A minibinder against an HTH hxlR-type domain-containing protein

The binder covered a surface of the HTH hxlR-type domain-containing protein made of helices and adjoining loops, where nonpolar side chains lay beside exposed backbone and several charged residues. Every structure and binding effect described here was predicted by computation, not measured.

Target sequence: MPKLPSNLAASECVRGDAALTRAFTLLGKRWSGIVLGCLRSGPAGFRELSRAIVGVSDSVLSDRLSELTEAGLITRTVDEGPPVTVSYALTTSGLALMPALDQISHWAQEHLPA

Starting binder, 81 residues: SDDDDDAAEMIRAHHLAPLKMSEVRAMREARKGGPEERRAAFERYRREYERIMKQALPQNREEYRQRFRDFRKEFRRRFGS

Modelled complex:
């Protein structure tokens, strides 16, 4: 069962339930949303993602991909033919998230300054 | 200071990275296929461009529009006719 923080963070948890807290713990990390956005239109390899996401280091990108894979939002596929290739793709859960992110983005553009 | 620059870079990257990725993907798919696959690859790219334009800040729209025109020209140069 989800838990709410029970101290000074309690006022911040008033803005969301446990499901929202889990979502933003994952999605609030730098680059996570951008990686998901890059996979929205199809699979991609690490090199392609690194080139598309200006400013992310390889080590941070690797961490984000591992975290998103572990969360079940993307899947990592190894094609073992020569050469061995690795690609990442949104899972069904990852695809289902994309309209929600679009709605948050639209809302933020209308209601949040800067 | 440096935090404001990082935030601006992140906002721009949020829109440009998916667009760049869709360009790369469209070229890859077009190289592998025939005329139908090439049309489908460009159409998928166009849909991503349109989605990004709906969410683009006004000051960024001309940059993204110019990027679309440049990519369409290059795509036609490589795979047109």
């Amino acid at each position: 069962m989800p838990k709410l923080p029970s101290n000074l963070a309690a006022s911040e948890c008033v803005r969301g339930d446990a499901a929202l807290t889990r979502a933003f713990t994952l999605l609030g990390k730098r680059w996570s949303g951008i990686v998901l956005g890059c996979l929205r239109s199809g699979p991609a390899g690490f090199r392609e993602l690194s080139r598309a996401i200006v400013g992310v280091s390889d080590s941070v990108l690797s961490d984000r991909l591992s975290e998103l894979t572990e969360a079940g939002l993307i899947t990592r596929t190894v094609d073992e033919g020569p050469p061995v290739t690795v690609s990442y793709a949104l899972t069904t859960s990852g695809l289902a998230l994309m309209p929600a992110l679009d709605q948050i983005s639209h809302w933020a553009q209308e209601h949040l300054p800067a | 200071s440096d935090d404001d620059d990082d935030a601006a870079e992140m906002i721009r990257a949020h829109h440009l990275a998916p667009l760049k990725m869709s360009e790369v993907r469209a070229m890859r798919e077009a190289r592998k296929g025939g005329p139908e696959e090439r049309r489908a690859a460009f159409e998928r790219y166009r849909r991503e461009y349109e989605r990004i334009m709906k969410q683009a800040l006004p000051q960024n729209r001309e940059e993204y529009r110019q990027r679309f025109r440049d990519f369409r020209k290059e795509f036609r140069r490589r795979f047109g006719s």

The binder's first helix ran from target Arg30 and Trp31, past Ile34, Cys38 and Ala52, to the loop around Ser41. Its second helix reached target Arg40, Asp102 and Gln109. The starting design served as the first running best.

The first mutant was K20R+R25Y+R28W+E48K. Binder Lys20 had contacted target Arg51 and Ala52, Arg25 and Arg28 had hydrogen-bonded to the target's Ser41 loop, and Arg28 had also paired with target Glu48. The binder's own Glu48 had grazed target Gly37 and Arg40. On taking these substitutions, the binder was predicted to engage far more weakly. It could not be placed reliably, so lost loop bonds were only a possible cause.

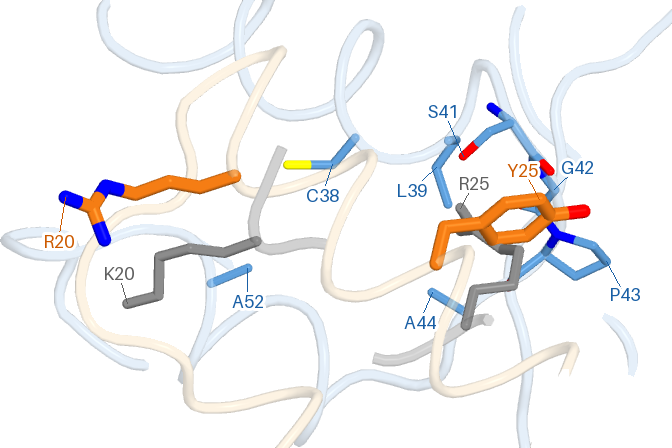
R25Y and K20R laid onto the earlier pose near target Ser41 and Ala52, with old side chains gray, new ones orange and target residues blue. Each close-up shows one of several predicted models, with close polar atoms joined by dashes; the description keeps to bonds found in a majority of the models.

E9Q+A13R+S22P+R25N replaced the binder's loop-binding Arg25 and three residues that had brushed target Trp31, Ile34, Ser41 and Val54. With these in place, predicted binding fell. The pose was uncertain; a proline might have distorted the helix, but no substitution could be singled out.

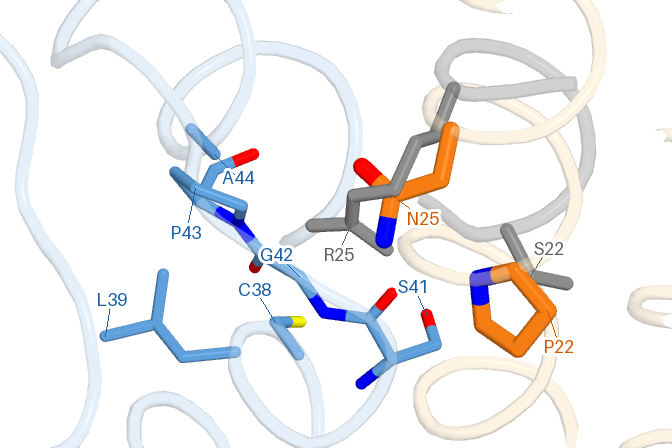
R25N and S22P laid onto the earlier pose near target Ser41, Gly42 and Pro43.

P18V changed a first-helix proline that had rested against target Gly37 and Cys38. The modelled complex was tighter than with the running best, and P18V was kept. Valine still met Gly37 and binder Ala17 gained target Ala52, although some contacts disappeared, including binder Gln55's hydrogen bond to target Asp102. A more regular helix may have outweighed those losses.

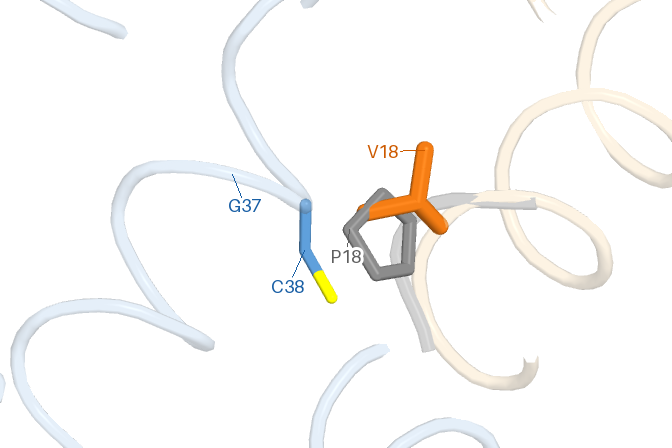
P18V beside target Gly37 and Cys38.

Q55F replaced that second-helix glutamine, now only skimming target Asp102, Ser105 and Gln109. It left predicted affinity about the same. Phenylalanine lay against target Ser105, His106 and Gln109, but covering this polar patch with a ring apparently offered no net benefit.

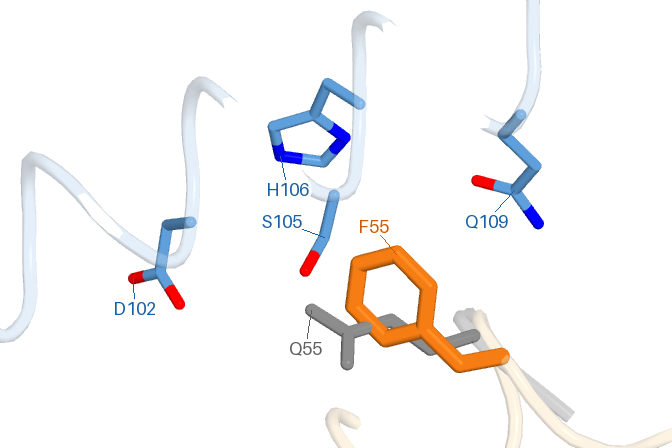
Q55F with target Asp102, Ser105, His106 and Gln109.

R25T shortened the arginine that had hydrogen-bonded to target Ser41 and the backbone of Cys38, Gly42 and Pro43. Checked computationally, it looked like an even trade. Threonine sat against Ser41, while contacts gained elsewhere, including a hydrogen bond from binder Ser22 to that serine, may have compensated for the lost bonds.

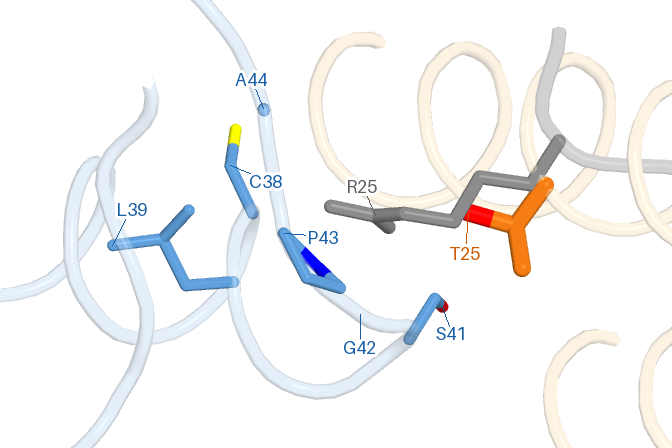
R25T with target Cys38, Ser41, Gly42 and Pro43.

H14N altered a first-helix histidine lying against target Ile34. The substitution was expected to impair engagement. Asparagine still touched Ile34, so the contacts did not explain the loss, though a ring may cover that nonpolar side chain better than a small amide.

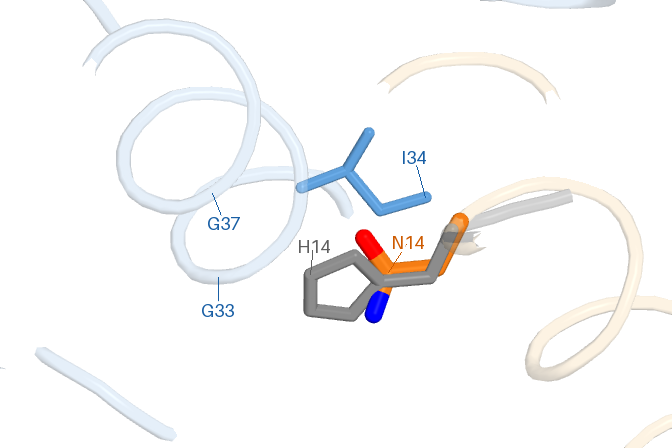
H14N beside target Gly33, Ile34 and Gly37.

R25N, now alone, again removed the arginine's bonds to target Cys38 and the Ser41 loop. With it in place, predicted binding rose, and it joined P18V in the running best. Asparagine hydrogen-bonded to target Ser41 and rested against Gly42. Binder Glu48 gained a salt bridge to target Arg40, and the backbone of binder Lys54 bonded to target Gln109. Threonine had also gained that bridge, so the short amide's fit to the loop was a likelier explanation. The earlier loss involving R25N probably reflected its companion substitutions or the different background.

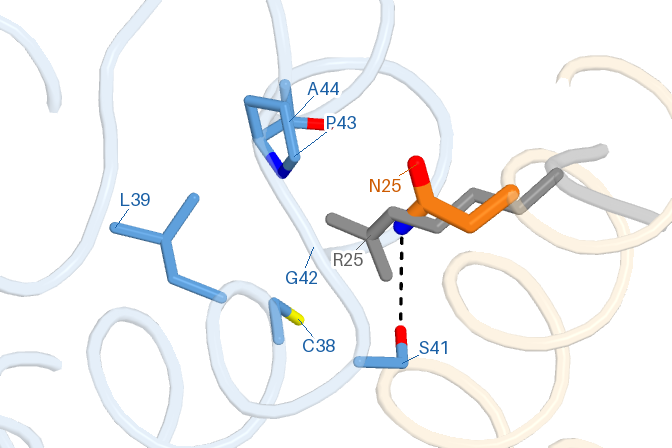
R25N with target Cys38, Ser41, Gly42 and Pro43.

V18N+V24P+N25Q+R31E altered the first helix, where Val18 had met target Gly37, Val24 had grazed target Glu48, Asn25 had bonded to target Ser41, and Arg31 had made no lasting contact. The computed complex was far looser than with the running best. Of the new residues, only Gln25 even brushed the target, and binder Ala17 and Met21 each lost packing. Proline and a polar residue at position 18 may together have unseated the helix.

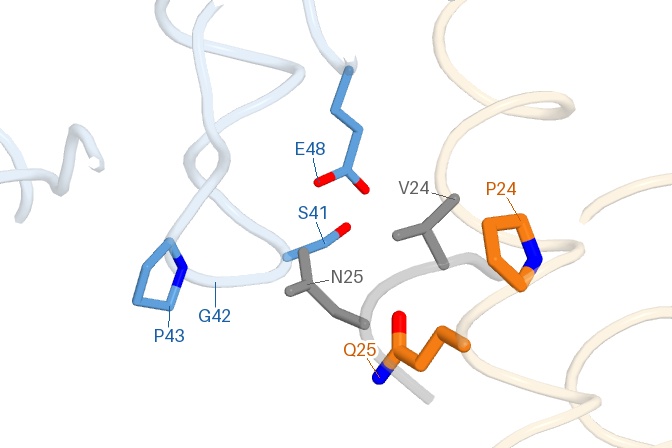
N25Q and V24P near target Ser41, Gly42 and Glu48.

In A17I+R51Q+L57M+R61Y, binder Ala17 had nestled against target Ala52 and Ile53, and binder Arg51 had lain against target Arg40 while pairing with Asp102. The other two had no persistent contacts. The set made the binder far weaker in prediction. No dependable pose emerged, leaving crowding at position 17 and loss of the salt bridge as possibilities.

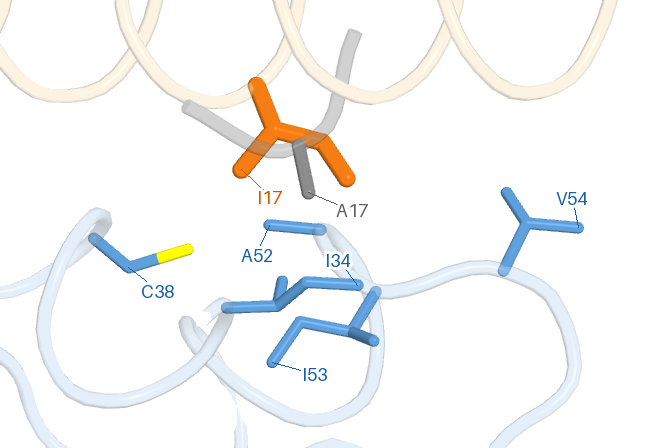
A17I near target Ile34, Ala52 and Ile53.

L16V changed a first-helix leucine with no regular target contact. On computational review, it looked neutral. Valine also stayed clear of the target, which probably explained the indifference.

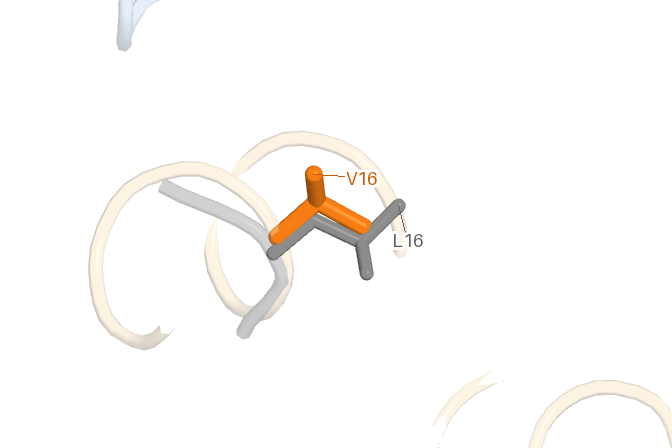
L16V, with no target residue near enough to draw.

A17N+V18A+V24F+K54R changed binder residues that had touched, respectively, target Ala52 and Ile53, Gly37, Glu48 (lightly) and Gln109. With these substitutions, engagement was predicted to be severely impaired. The binder found no reliable placement, perhaps because a larger, polar residue at 17 and a smaller one at 18 spoiled the close nonpolar fit.

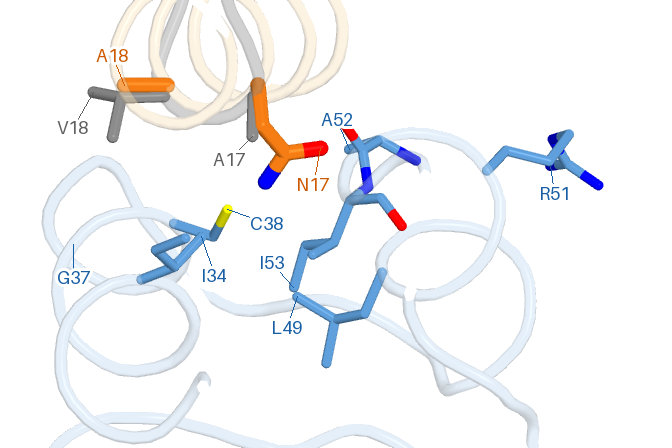
A17N and V18A laid onto the earlier pose near target Gly37, Ala52 and Ile53.

E48Q+R51E+Q55R+L57K replaced the binder's salt-bridge partners for target Arg40 and Asp102, along with the lightly engaged Gln55 and the unengaged Leu57. With this set in place, modelled binding dropped. Binder positions 48 and 51 lost contact, while Arg55 leaned on target Gln109 and binder Asp6 paired with target Arg30. Those gains apparently could not offset losing both original bridges.

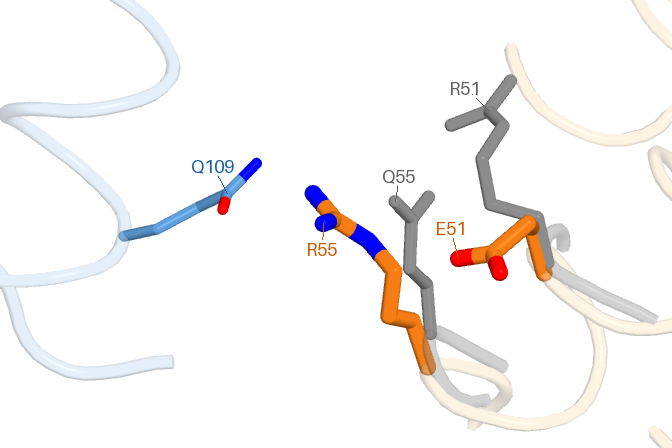
Q55R and R51E with target Gln109, the old binder laid onto the new pose.

S81Q changed the binder's terminal serine, which had no sustained contact with the target. The predicted complex was about as tight as with the running best. Glutamine found no partner either, consistent with a position outside the interface.

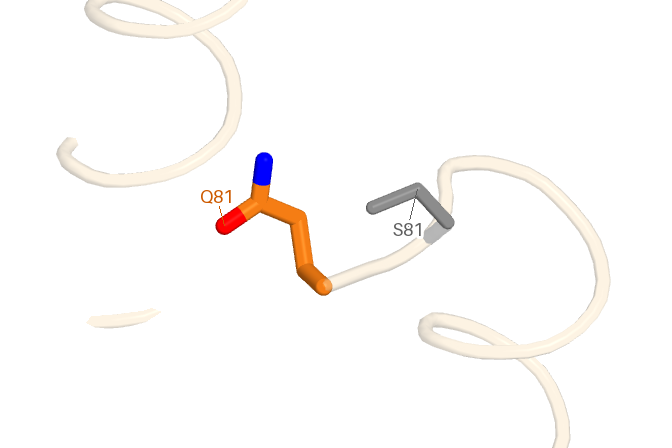
S81Q, the old binder laid onto the new pose, with no target residue near enough to draw.

E48S removed the binder glutamate paired with target Arg40. It made the binder neither stronger nor weaker in prediction. Serine made no lasting contact, and binder Arg51 also lost its bridge to target Asp102. Both bridges therefore seemed dispensable, so the loss with E48Q+R51E+Q55R+L57K probably involved something more, such as placing a negative charge near Asp102.

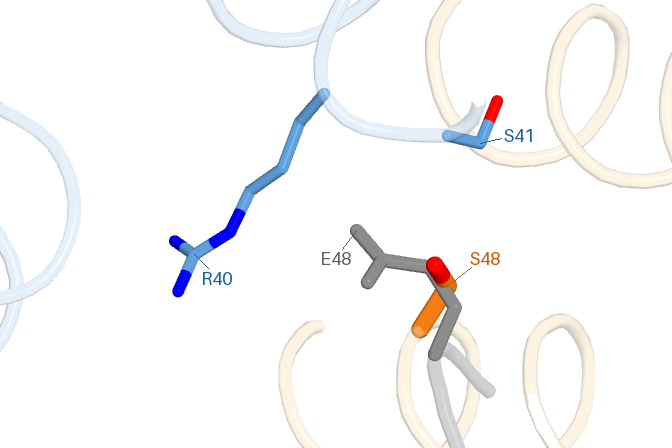
E48S beside target Arg40 and Ser41.

A56L enlarged a binder loop alanine that had just reached target Gln109. Assessed computationally, it looked like a step down. Leucine made the same glancing contact, leaving the loss unexplained.

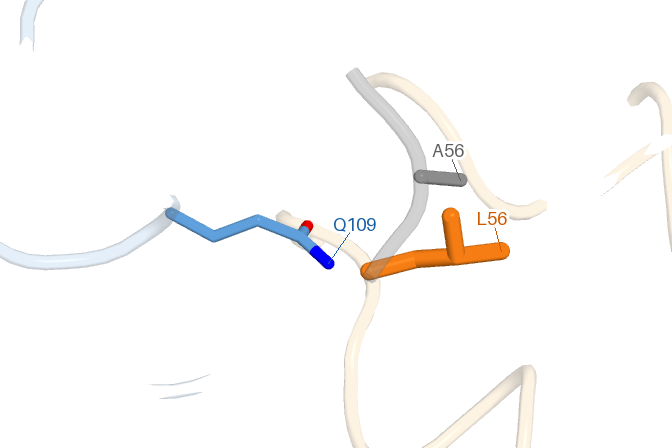
A56L beside target Gln109.

A13I+R31K+I52V+Q55N changed three binder residues without stable contacts, plus the glutamine skimming target Asp102, Ser105 and Gln109. The set was predicted to enhance engagement, and all four entered the running best. Binder Asn55 hydrogen-bonded to target Ser105 and Gln109, while Ile13 brushed target Trp31, Ile53 and Val54. The shorter amide may have suited the polar patch, but no substitution was tested alone.

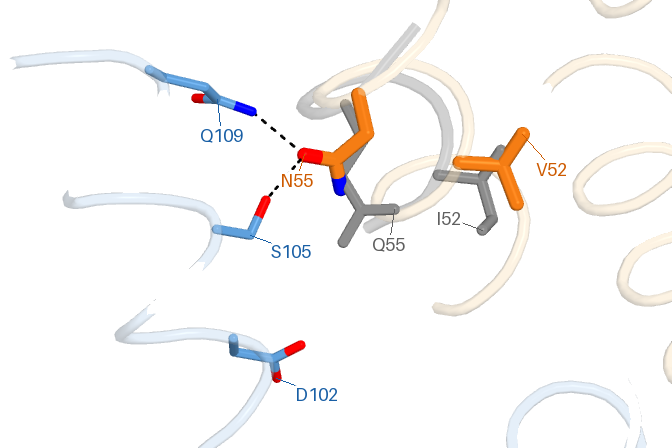
Q55N and I52V with target Asp102, Ser105 and Gln109.

M21N replaced the first-helix methionine lodged among target Cys38, Ala44, Glu48 and Ala52. With asparagine there, predicted binding fell sharply. It hydrogen-bonded to target Ser41 and the backbone of Cys38 and Gly42, but kept its packing only with Cys38, and binder Asn25 lost its bond to Ser41. New polar bonds apparently could not replace a long nonpolar side chain filling that space.

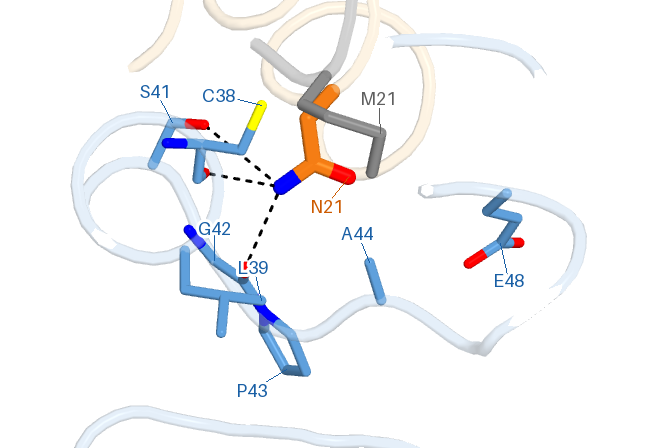
M21N among target Cys38, Ser41, Gly42, Ala44 and Glu48.

R28E reversed the charge of the binder arginine that had paired with target Glu48 and bonded to the Pro43 backbone. The modelled complex was looser than with the running best. Glutamate lost both interactions and sat near target Glu48, where the like charges probably repelled.

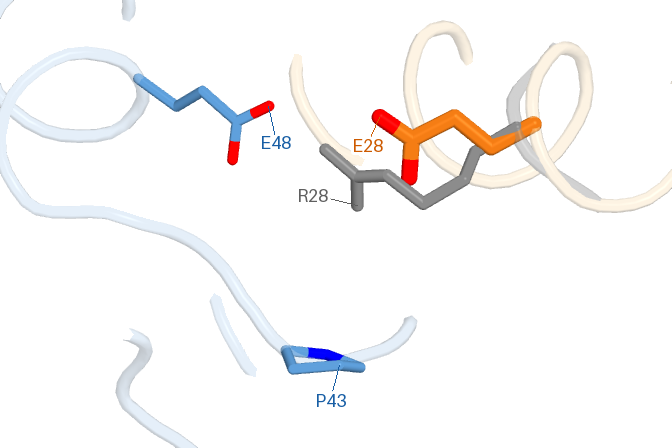
R28E beside target Pro43 and Glu48.

The best design overall carried A13I+P18V+R25N+R31K+I52V+Q55N. It was predicted to bind far better than the starting design, and its interface was modelled with confidence.

Final binder: SDDDDDAAEMIRIHHLAVLKMSEVNAMREAKKGGPEERRAAFERYRREYERVMKNALPQNREEYRQRFRDFRKEFRRRFGS

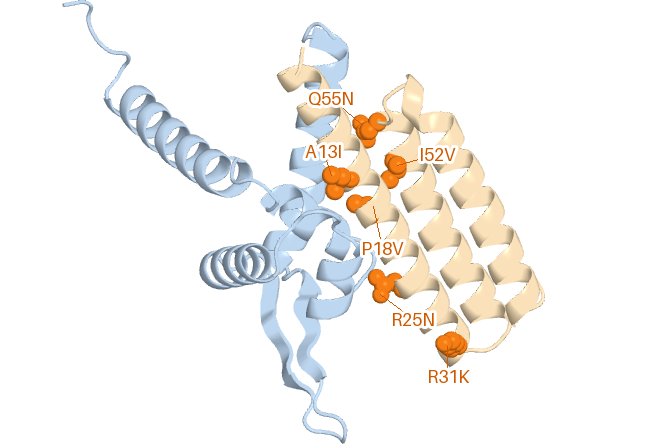
The final complex, with the target pale blue, the binder pale orange and side chains that differ from the start as orange spheres.

The predictions favored a first helix carrying most of the interface. It needed a long nonpolar Met21 among target Cys38, Ala44 and Ala52, histidine over asparagine at 14 against target Ile34, and valine over proline at 18 against target Gly37. At the target's loop, the preferred binder residues were a short amide, Asn25, for Ser41 and a positive Arg28 for Pro43 and nearby Glu48. Combined substitutions gave weaker support to a small Ala17 against target Ala52 and Ile53, and to Asn55 for target Ser105 and Gln109.

Binder positions 16, 48 and 81 tolerated the single substitutions tried. The predictions argued against a short polar residue at 21, a negative charge at 28 and added bulk at 56, and, less certainly, against new prolines in the first helix or a negative charge at 51.